# Side-chain swaps in a nanobody designed against an Enterococcus transposase-domain protein

The target was an Enterococcus protein containing a transposase IS111A/IS1328/IS1533 N-terminal domain, and the sequence used may represent only one domain. The site comprised β-strands, a helix and the loop that follows it, mixing hydrophobic and polar side chains, several of them acidic.

Target sequence: MTFIFAFDVSKGKSYKVLYHNQQCLTEGKVCHNQEEFRQLLEEITVLPETPEIIFEATGVSSRPLEKFCQNNRLAYCLLNFLERDILALSYHLKLNKRREQNQPLHYLYKRAVLL

Starting nanobody (VHH) sequence: QVQLQESGGGLVMTGGSLRLSCAVSGRTSSINTMAWFRQAPGKEREFVSGMFVSLDLPYSADSVKDRFTISRDKTKNTVYLQMNSLKPEDTAVYYCAANVNKNGITGILRKYYDYWGQGTQVTVSS

Predicted structure:
């Protein structure tokens, strides 16, 4: 059983979704600043297991989240844009089917499970 | 539309145990997360333990992780906090809280909790 913390990265902020066994436990916005990253670390630390952290590599926009993970010794996986559809086809777990509502998070979750 | 009522607080010696109860009533099907917070005199209210209700999945602050256990009795609509190996620093008013946010936002911050009980005093003496 694994926790997956998926991030849909934008300029200066991300939309995060916490999954456990394909079920969304929580979701929300996180701004890329020191205080909100401190709160994010505490949210991760209270979990019974360290989550797998996944987000798309978007260059400058994803760098703050990547630095957050590195500074706190959190393992993470960067996915490129091209892999999203290929990984979705090989994914066997039940996923959130609301593509029109949560496409980036759904895509990242599928890639997370395959890695 | 959710009501929370704590009970089970009291005076206990260092090393002792207490079990707090939180009776939950009202529109309980909307609850995403239940949690216990505590507030010592002159300090801010702090997170103790919480539970993702749909999975009965607990999570706890590091300072109490090995000593406190949150649990739930679905048939009685009651959430418990079992506190073992109590220390004087655990002296505080303990609050039960519920999050009903449809986006599933959860965390260790009081601002994410929509409903609160009145609190129950726990005093740990030497």
């Amino acid at each position: 059983m694994t926790f997956i913390f998926a991030f849909d990265v934008s300029k200066g902020k991300s939309y995060k979704v916490l999954y456990h066994n394909q079920q969304c436990l929580t979701e929300g916005k996180v701004c890329h600043n020191q205080e909100e990253f401190r709160q994010l670390l505490e949210e991760i630390t209270v979990l019974p297991e360290t989550p797998e952290i996944i987000f798309e590599a978007t260059g400058v926009s994803s760098r703050p989240l990547e630095k957050f993970c590195q500074n706190n010794r959190l393992a993470y996986c960067l996915l490129n844009f091209l892999e999203r559809d290929i990984l979705a086809l090989s994914y066997h777990l039940k996923l959130n089917k609301r593509r029109e509502q949560n496409q980036p998070l759904h895509y990242l979750y599928k890639r997370a499970v395959l890695l | 539309q959710v009501q929370l009522q704590e009970s089970g607080g009291g005076l206990v010696m260092t090393g002792g145990s207490l079990r707090l109860s939180c009776a939950v009533s009202g529109r309980t099907s909307s609850i995403n997360t239940m949690a216990w917070f505590r507030q010592a005199p002159g300090k801010e209210r702090e997170f103790v333990s919480g539970m993702f209700v749909s999975l009965d999945l607990p999570y706890s602050a590091d300072s109490v992780k090995d000593r406190f256990t949150i649990s739930r009795d679905k048939t009685k609509n009651t959430v418990y906090l079992q506190m073992n190996s109590l220390k004087p620093e655990d002296t505080a008013v303990y609050y039960c809280a519920a999050n009903v946010n449809k986006n599933g936002i959860t965390g260790i911050l009081r601002k994410y909790y929509d409903y609160w009980g009145q609190g129950t005093q726990v005093t740990v003496s030497s």

All structures and binding effects described here were computed, and none was measured. Each design was built on the best one so far, called the template. Swaps were always in the binder, and residues are numbered sequentially along each chain rather than by an antibody scheme.

## 1. F52Y/N103K

In the starting nanobody, F52 in CDR2 rested against target L25, while N103 in CDR3 grazed target E27. Swapping them for tyrosine and lysine gave a predicted loss, and the template was kept. The variant could not be placed reliably on the target, so the responsible swap remained unknown. A positive charge introduced near the glutamate was not enough to make this pair favorable.

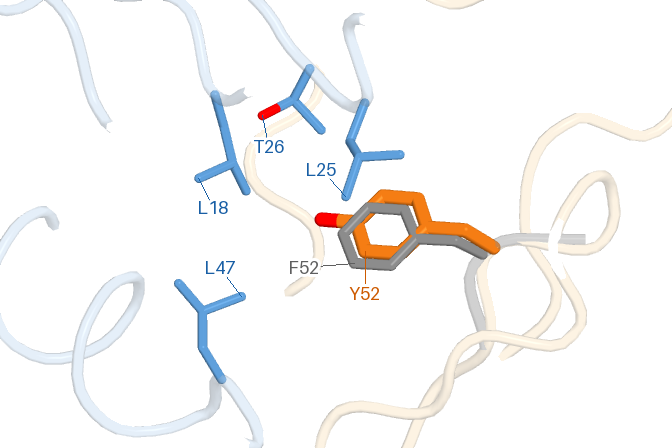
F52Y, with the old side chain in gray, the new one in orange and target L18, L25, T26 and L47 in blue. These views use one predicted model apiece and draw its polar contacts as dashes; the discussion ignores those that don't recur across predictions.

## 2. L55F/N103F

Phenylalanine replaced both L55 in CDR2, which lay against target L25, and N103, at the fringe of target E27. Predicted affinity was essentially unchanged, and neither swap was retained. F55 met target H20 and Q23 instead of L25, F103 still only brushed E27, and binder L109 lost contact with target Q39. The larger side chains apparently traded contacts without net benefit.

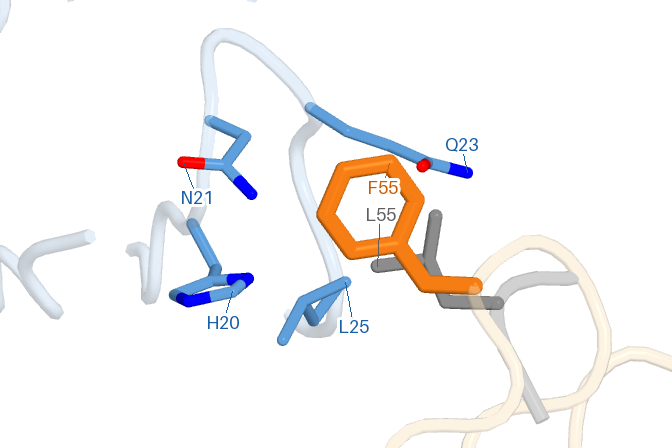
L55F beside target H20, N21, Q23 and L25.

## 3. G104I/T106H

Both swaps enlarged CDR3 residues: G104 lightly touched target T26 and E27, and T106 leaned on T26. Predicted affinity decreased, leaving the template as it was. No dependable binding geometry emerged. Added bulk may have crowded the target strand, or the loop may have needed the backbone freedom of glycine.

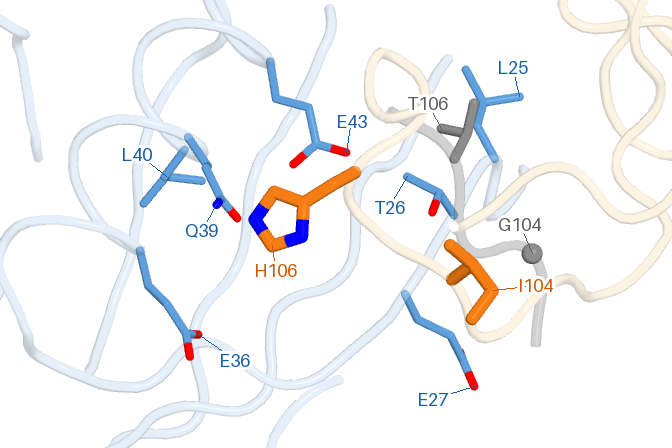
G104I/T106H laid onto the earlier design's pose, near target T26, E27, Q39 and E43.

## 4. N103E/T106S

This design made N103, on the edge of target E27, acidic and removed a methyl group from T106, which sat against target T26. The result was a predicted gain, and the design became the template.

S106 now contacted E43 on the target helix, while E103 remained marginal to E27. Elsewhere, binder L55 met target Q23, and binder K65 hydrogen-bonded to the backbone of target T45. The smaller serine may have let CDR3 settle toward the helix, although its effect was not separated from that of N103E.

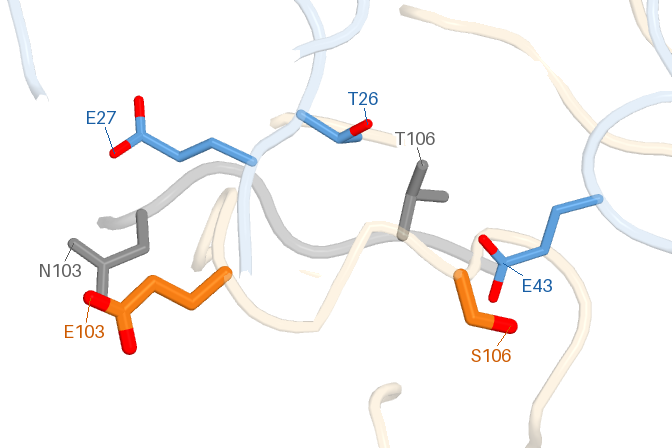
N103E/T106S with target T26, E27 and E43.

## 5. K102Y/I105D

In CDR3, K102 hydrogen-bonded to the backbone of target C24 and shared a main-chain hydrogen bond with target E27, while I105 lay against target T26. Introducing tyrosine and aspartate produced a large predicted loss, and the pair was discarded. The modelled complex had no well-defined arrangement. Tyrosine may have failed to reproduce the bond made by the flexible lysine, and aspartate may have been repelled by nearby target glutamates.

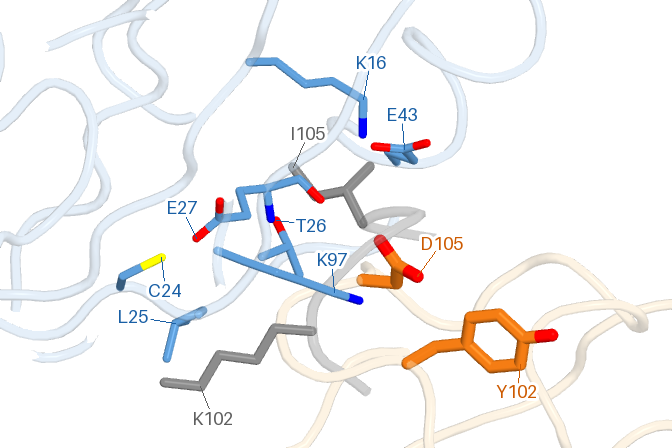
K102Y/I105D among target K16, C24, T26, E27 and E43.

## 6. P58N/L109W

P58 in CDR2, which skimmed target P48, became asparagine, and L109 in CDR3, which contacted target Q39, became tryptophan. Predicted affinity fell sharply, so the template stood. No reliable placement was found. Removing proline could have loosened CDR2, or the indole could have been too large to fit beside the helix.

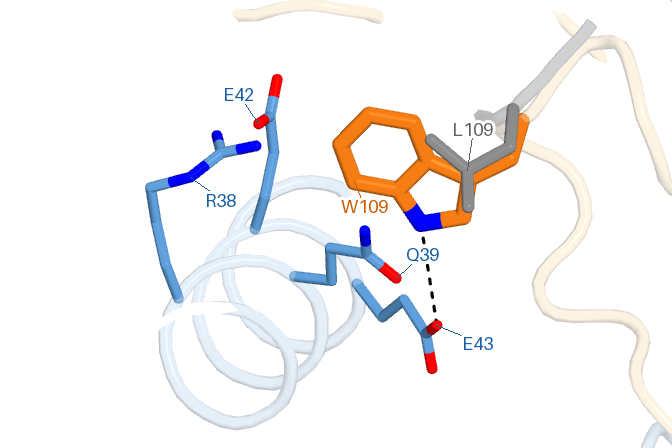
L109W beside target R38, Q39, E42 and E43.

## 7. Y59N/I105V

Two side chains were shortened: Y59 in CDR2, which covered target V46, and I105, which rested on target T26. A large predicted loss followed, and neither swap was carried forward. The binder's position became uncertain. Losing the aromatic surface over V46 was the more drastic chemical change and a plausible cause, but a contribution from I105V could not be excluded.

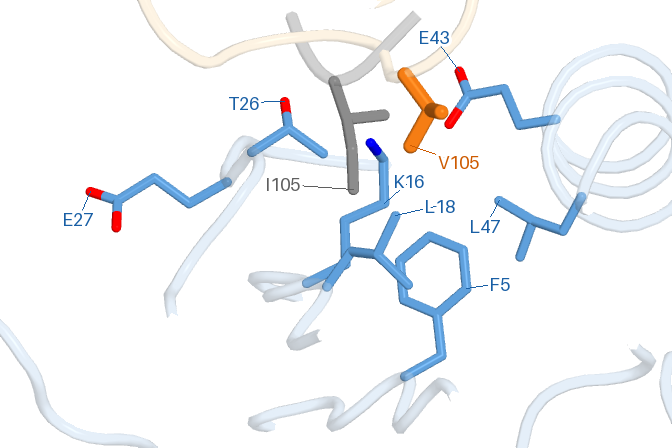
I105V with target K16, L18, T26, E27 and E43.

## 8. L57I/I105S

L57 in CDR2, which contacted target F3 and H20, was swapped for its β-branched isomer, and I105, against target T26, became serine. Predicted affinity increased greatly, making this the new template.

I57 kept both contacts and added target L25, whereas S105 only grazed target K16 and E43. Binder F52 also reached target L18, and the backbone of binder G104 hydrogen-bonded to target T26. A smaller residue at 105 may have let CDR3 approach the strand while I57 improved the hydrophobic fit, but their shares could not be separated.

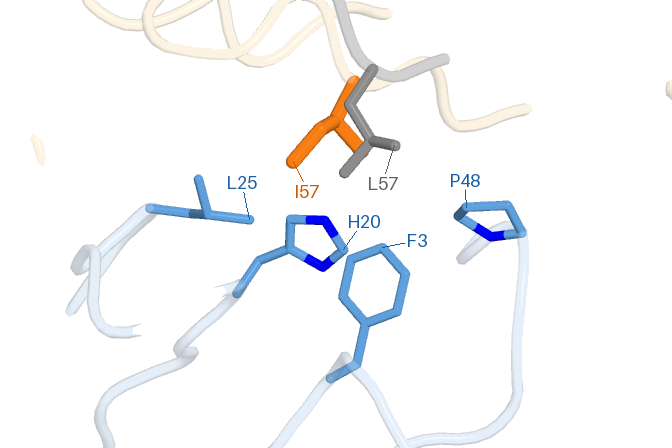
L57I among target F3, H20, L25 and P48.

## 9. L55V

L55, which now lay against target Q23, was shortened to valine. This single swap brought a predicted gain and was adopted. V55 contacted target L25, binder F52 reached target L47, and binder I57 exchanged target L25 for P48, although the G104 bond to target T26 was lost. Compact valine probably matched the nonpolar L25 better than leucine had matched the polar Q23.

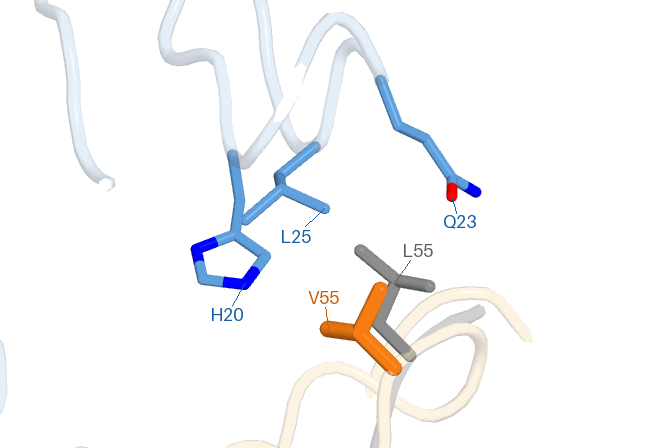
L55V beside target H20, Q23 and L25.

## 10. V55I/I108L

V55, on target L25, gained one carbon, and I108 in CDR3, which spanned target E42, E43 and V46, became leucine. The pair lowered predicted affinity and was dropped. I55 kept target L25 and added H20, while L108 touched the same helix residues as before. These contacts did not explain the loss, though a subtler shape mismatch at either position was possible.

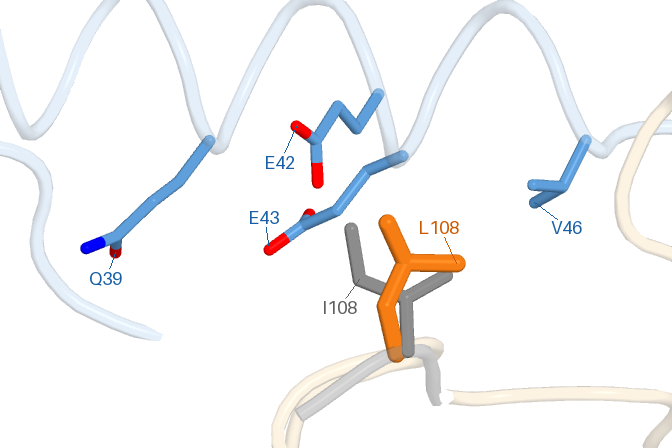
I108L against target Q39, E42, E43 and V46.

## 11. F52Y

Tyrosine was now tried alone at F52, whose ring contacted target L18, L25, T26 and L47. Predicted affinity stayed about level, and phenylalanine was retained. Y52 kept all of these partners except L47, and binder S106 gained a hydrogen bond to target E43. The hydroxyl thus appeared tolerable, which suggested a role for N103K in the first design's loss, although the templates differed.

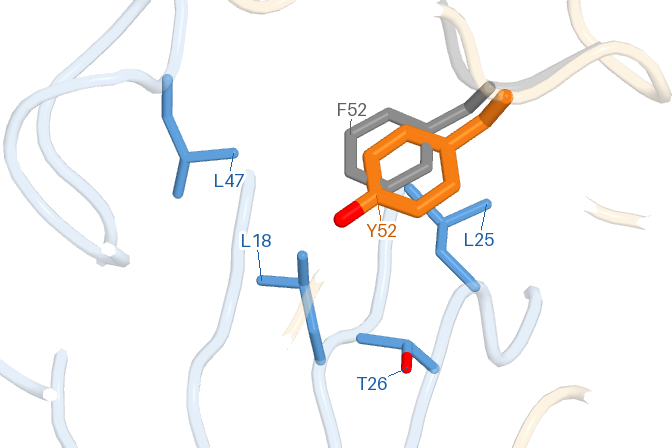
F52Y with target L18, L25, T26 and L47.

## 12. K102R

Arginine replaced K102, which hydrogen-bonded to the backbones of target C24 and E27. There was no appreciable predicted change, so lysine stayed. R102 preserved the bond to C24 and lay against target C24 and L25, but lacked the main-chain bond to E27. Either long, basic side chain seemed able to serve here, with the added packing perhaps offsetting the lost bond.

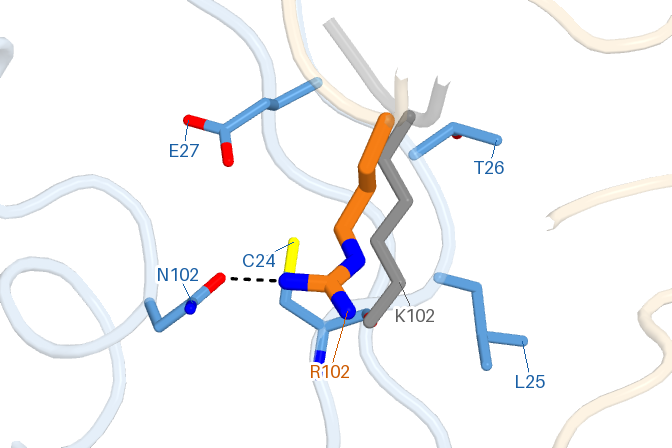
K102R along target C24, L25, T26 and E27.

## 13. F52L/S105N

F52, set among target L18, L25, T26 and L47, became leucine, and S105, loosely touching target K16, E27, G28 and E43, became asparagine. Predicted affinity decreased steeply, and the template was unchanged. No trustworthy model of the complex resulted. Leucine may have underfilled the space occupied by the ring, or asparagine may have crowded the strand.

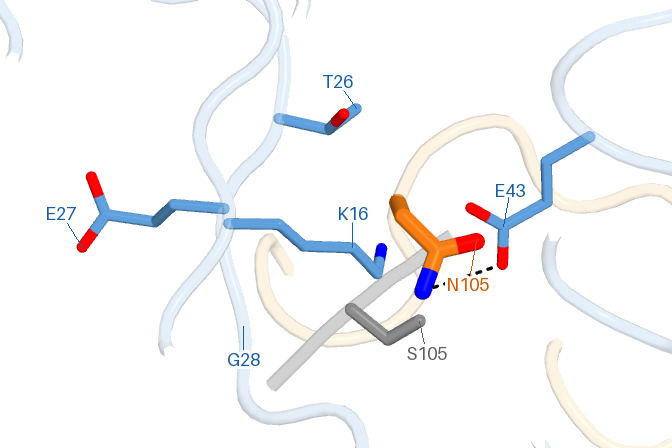
S105N near target K16, T26, E27, G28 and E43.

## 14. S105G/G107T

S105, with its glancing contacts to target K16, E27, G28 and E43, became glycine. G107, also in CDR3 but without a steady target partner, became threonine. Together they gave a predicted gain and were carried forward.

The G105 backbone hydrogen-bonded to target K16 and to the main chain of target E27, while T107 rested on target T26. Binder Y112 and the K102 backbone also gained hydrogen bonds to T26, as did binder S106 to target E43. Glycine may have allowed closer pairing with the strand while threonine added packing, but neither was tested alone.

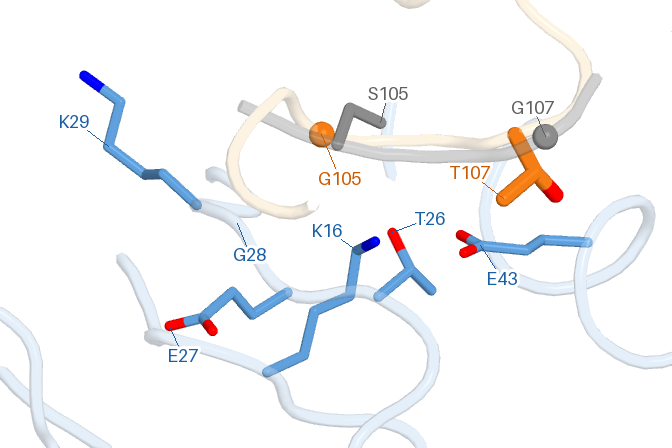
S105G/G107T with target K16, T26, E27, G28 and E43.

## 15. T107I

T107, which sat against target T26, was swapped for isoleucine. Predicted affinity held roughly steady, and threonine remained. I107 kept the T26 contact and also reached target E43. This suggested that the position accepted a β-branched side chain with or without a hydroxyl.

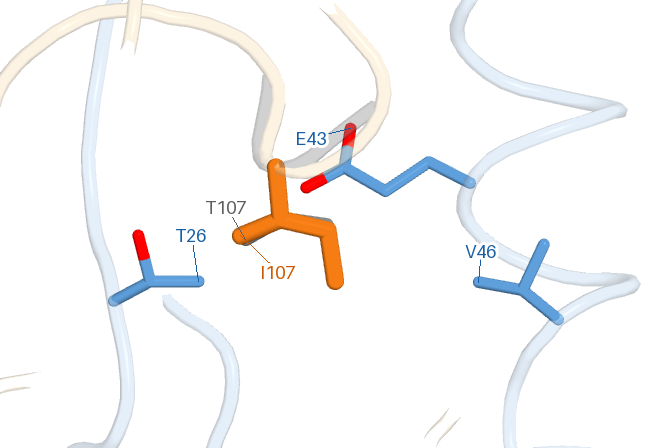
T107I beside target T26, E43 and V46.

## Final design and interface preferences

Design 14 was the best overall, with a large predicted gain over the starting nanobody. It carried L55V/L57I/N103E/I105G/T106S/G107T, and its interface was modelled with confidence.

Final nanobody sequence: QVQLQESGGGLVMTGGSLRLSCAVSGRTSSINTMAWFRQAPGKEREFVSGMFVSVDIPYSADSVKDRFTISRDKTKNTVYLQMNSLKPEDTAVYYCAANVNKEGGSTILRKYYDYWGQGTQVTVSS

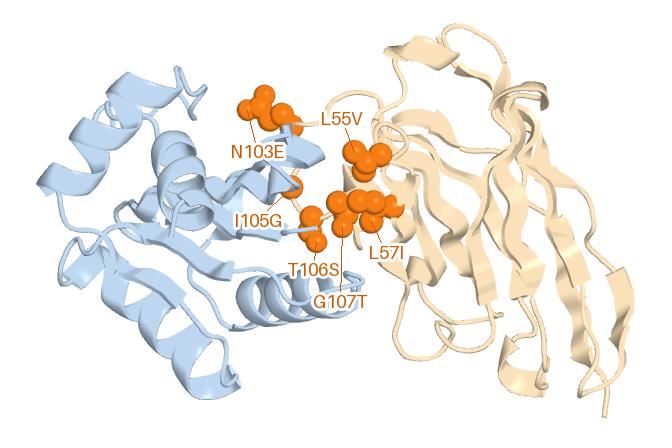
The whole final complex, with the target in pale blue, the binder in pale orange and side chains that differ from the start as orange spheres.

The predictions favored a hydrophobic CDR2 face, with an aromatic ring at binder position 52 over target L18, L25 and T26, a compact valine at 55 on L25, and isoleucine at 57 against target F3, H20 and P48. Binder Y59 and framework F47 covered target V46, whose backbone paired with that of binder S60. Binder N32 in CDR1 and S54 added hydrogen bonds to the target's L25 backbone and Q23, respectively.

In CDR3, they favored a long, basic residue at 102 reaching the target C24 backbone, and glycines at 104 and 105 pairing with the main chain of target E27. Binder E103 and S106 supplied hydrogen bonds to target Y15 and E43, respectively. A β-branched residue at 107 and binder Y112 engaged target T26, while aliphatic I108 and L109 covered the target helix.

The predictions disfavored designs with bulk at binder positions 104 and 106, aspartate or asparagine at 105, aromatics at 102 or 109, or no ring at 52 or 59. The same held for those containing N103K, P58N or V55I/I108L. Each of these losses came from a paired swap, so the cautions apply most firmly to the combinations tested.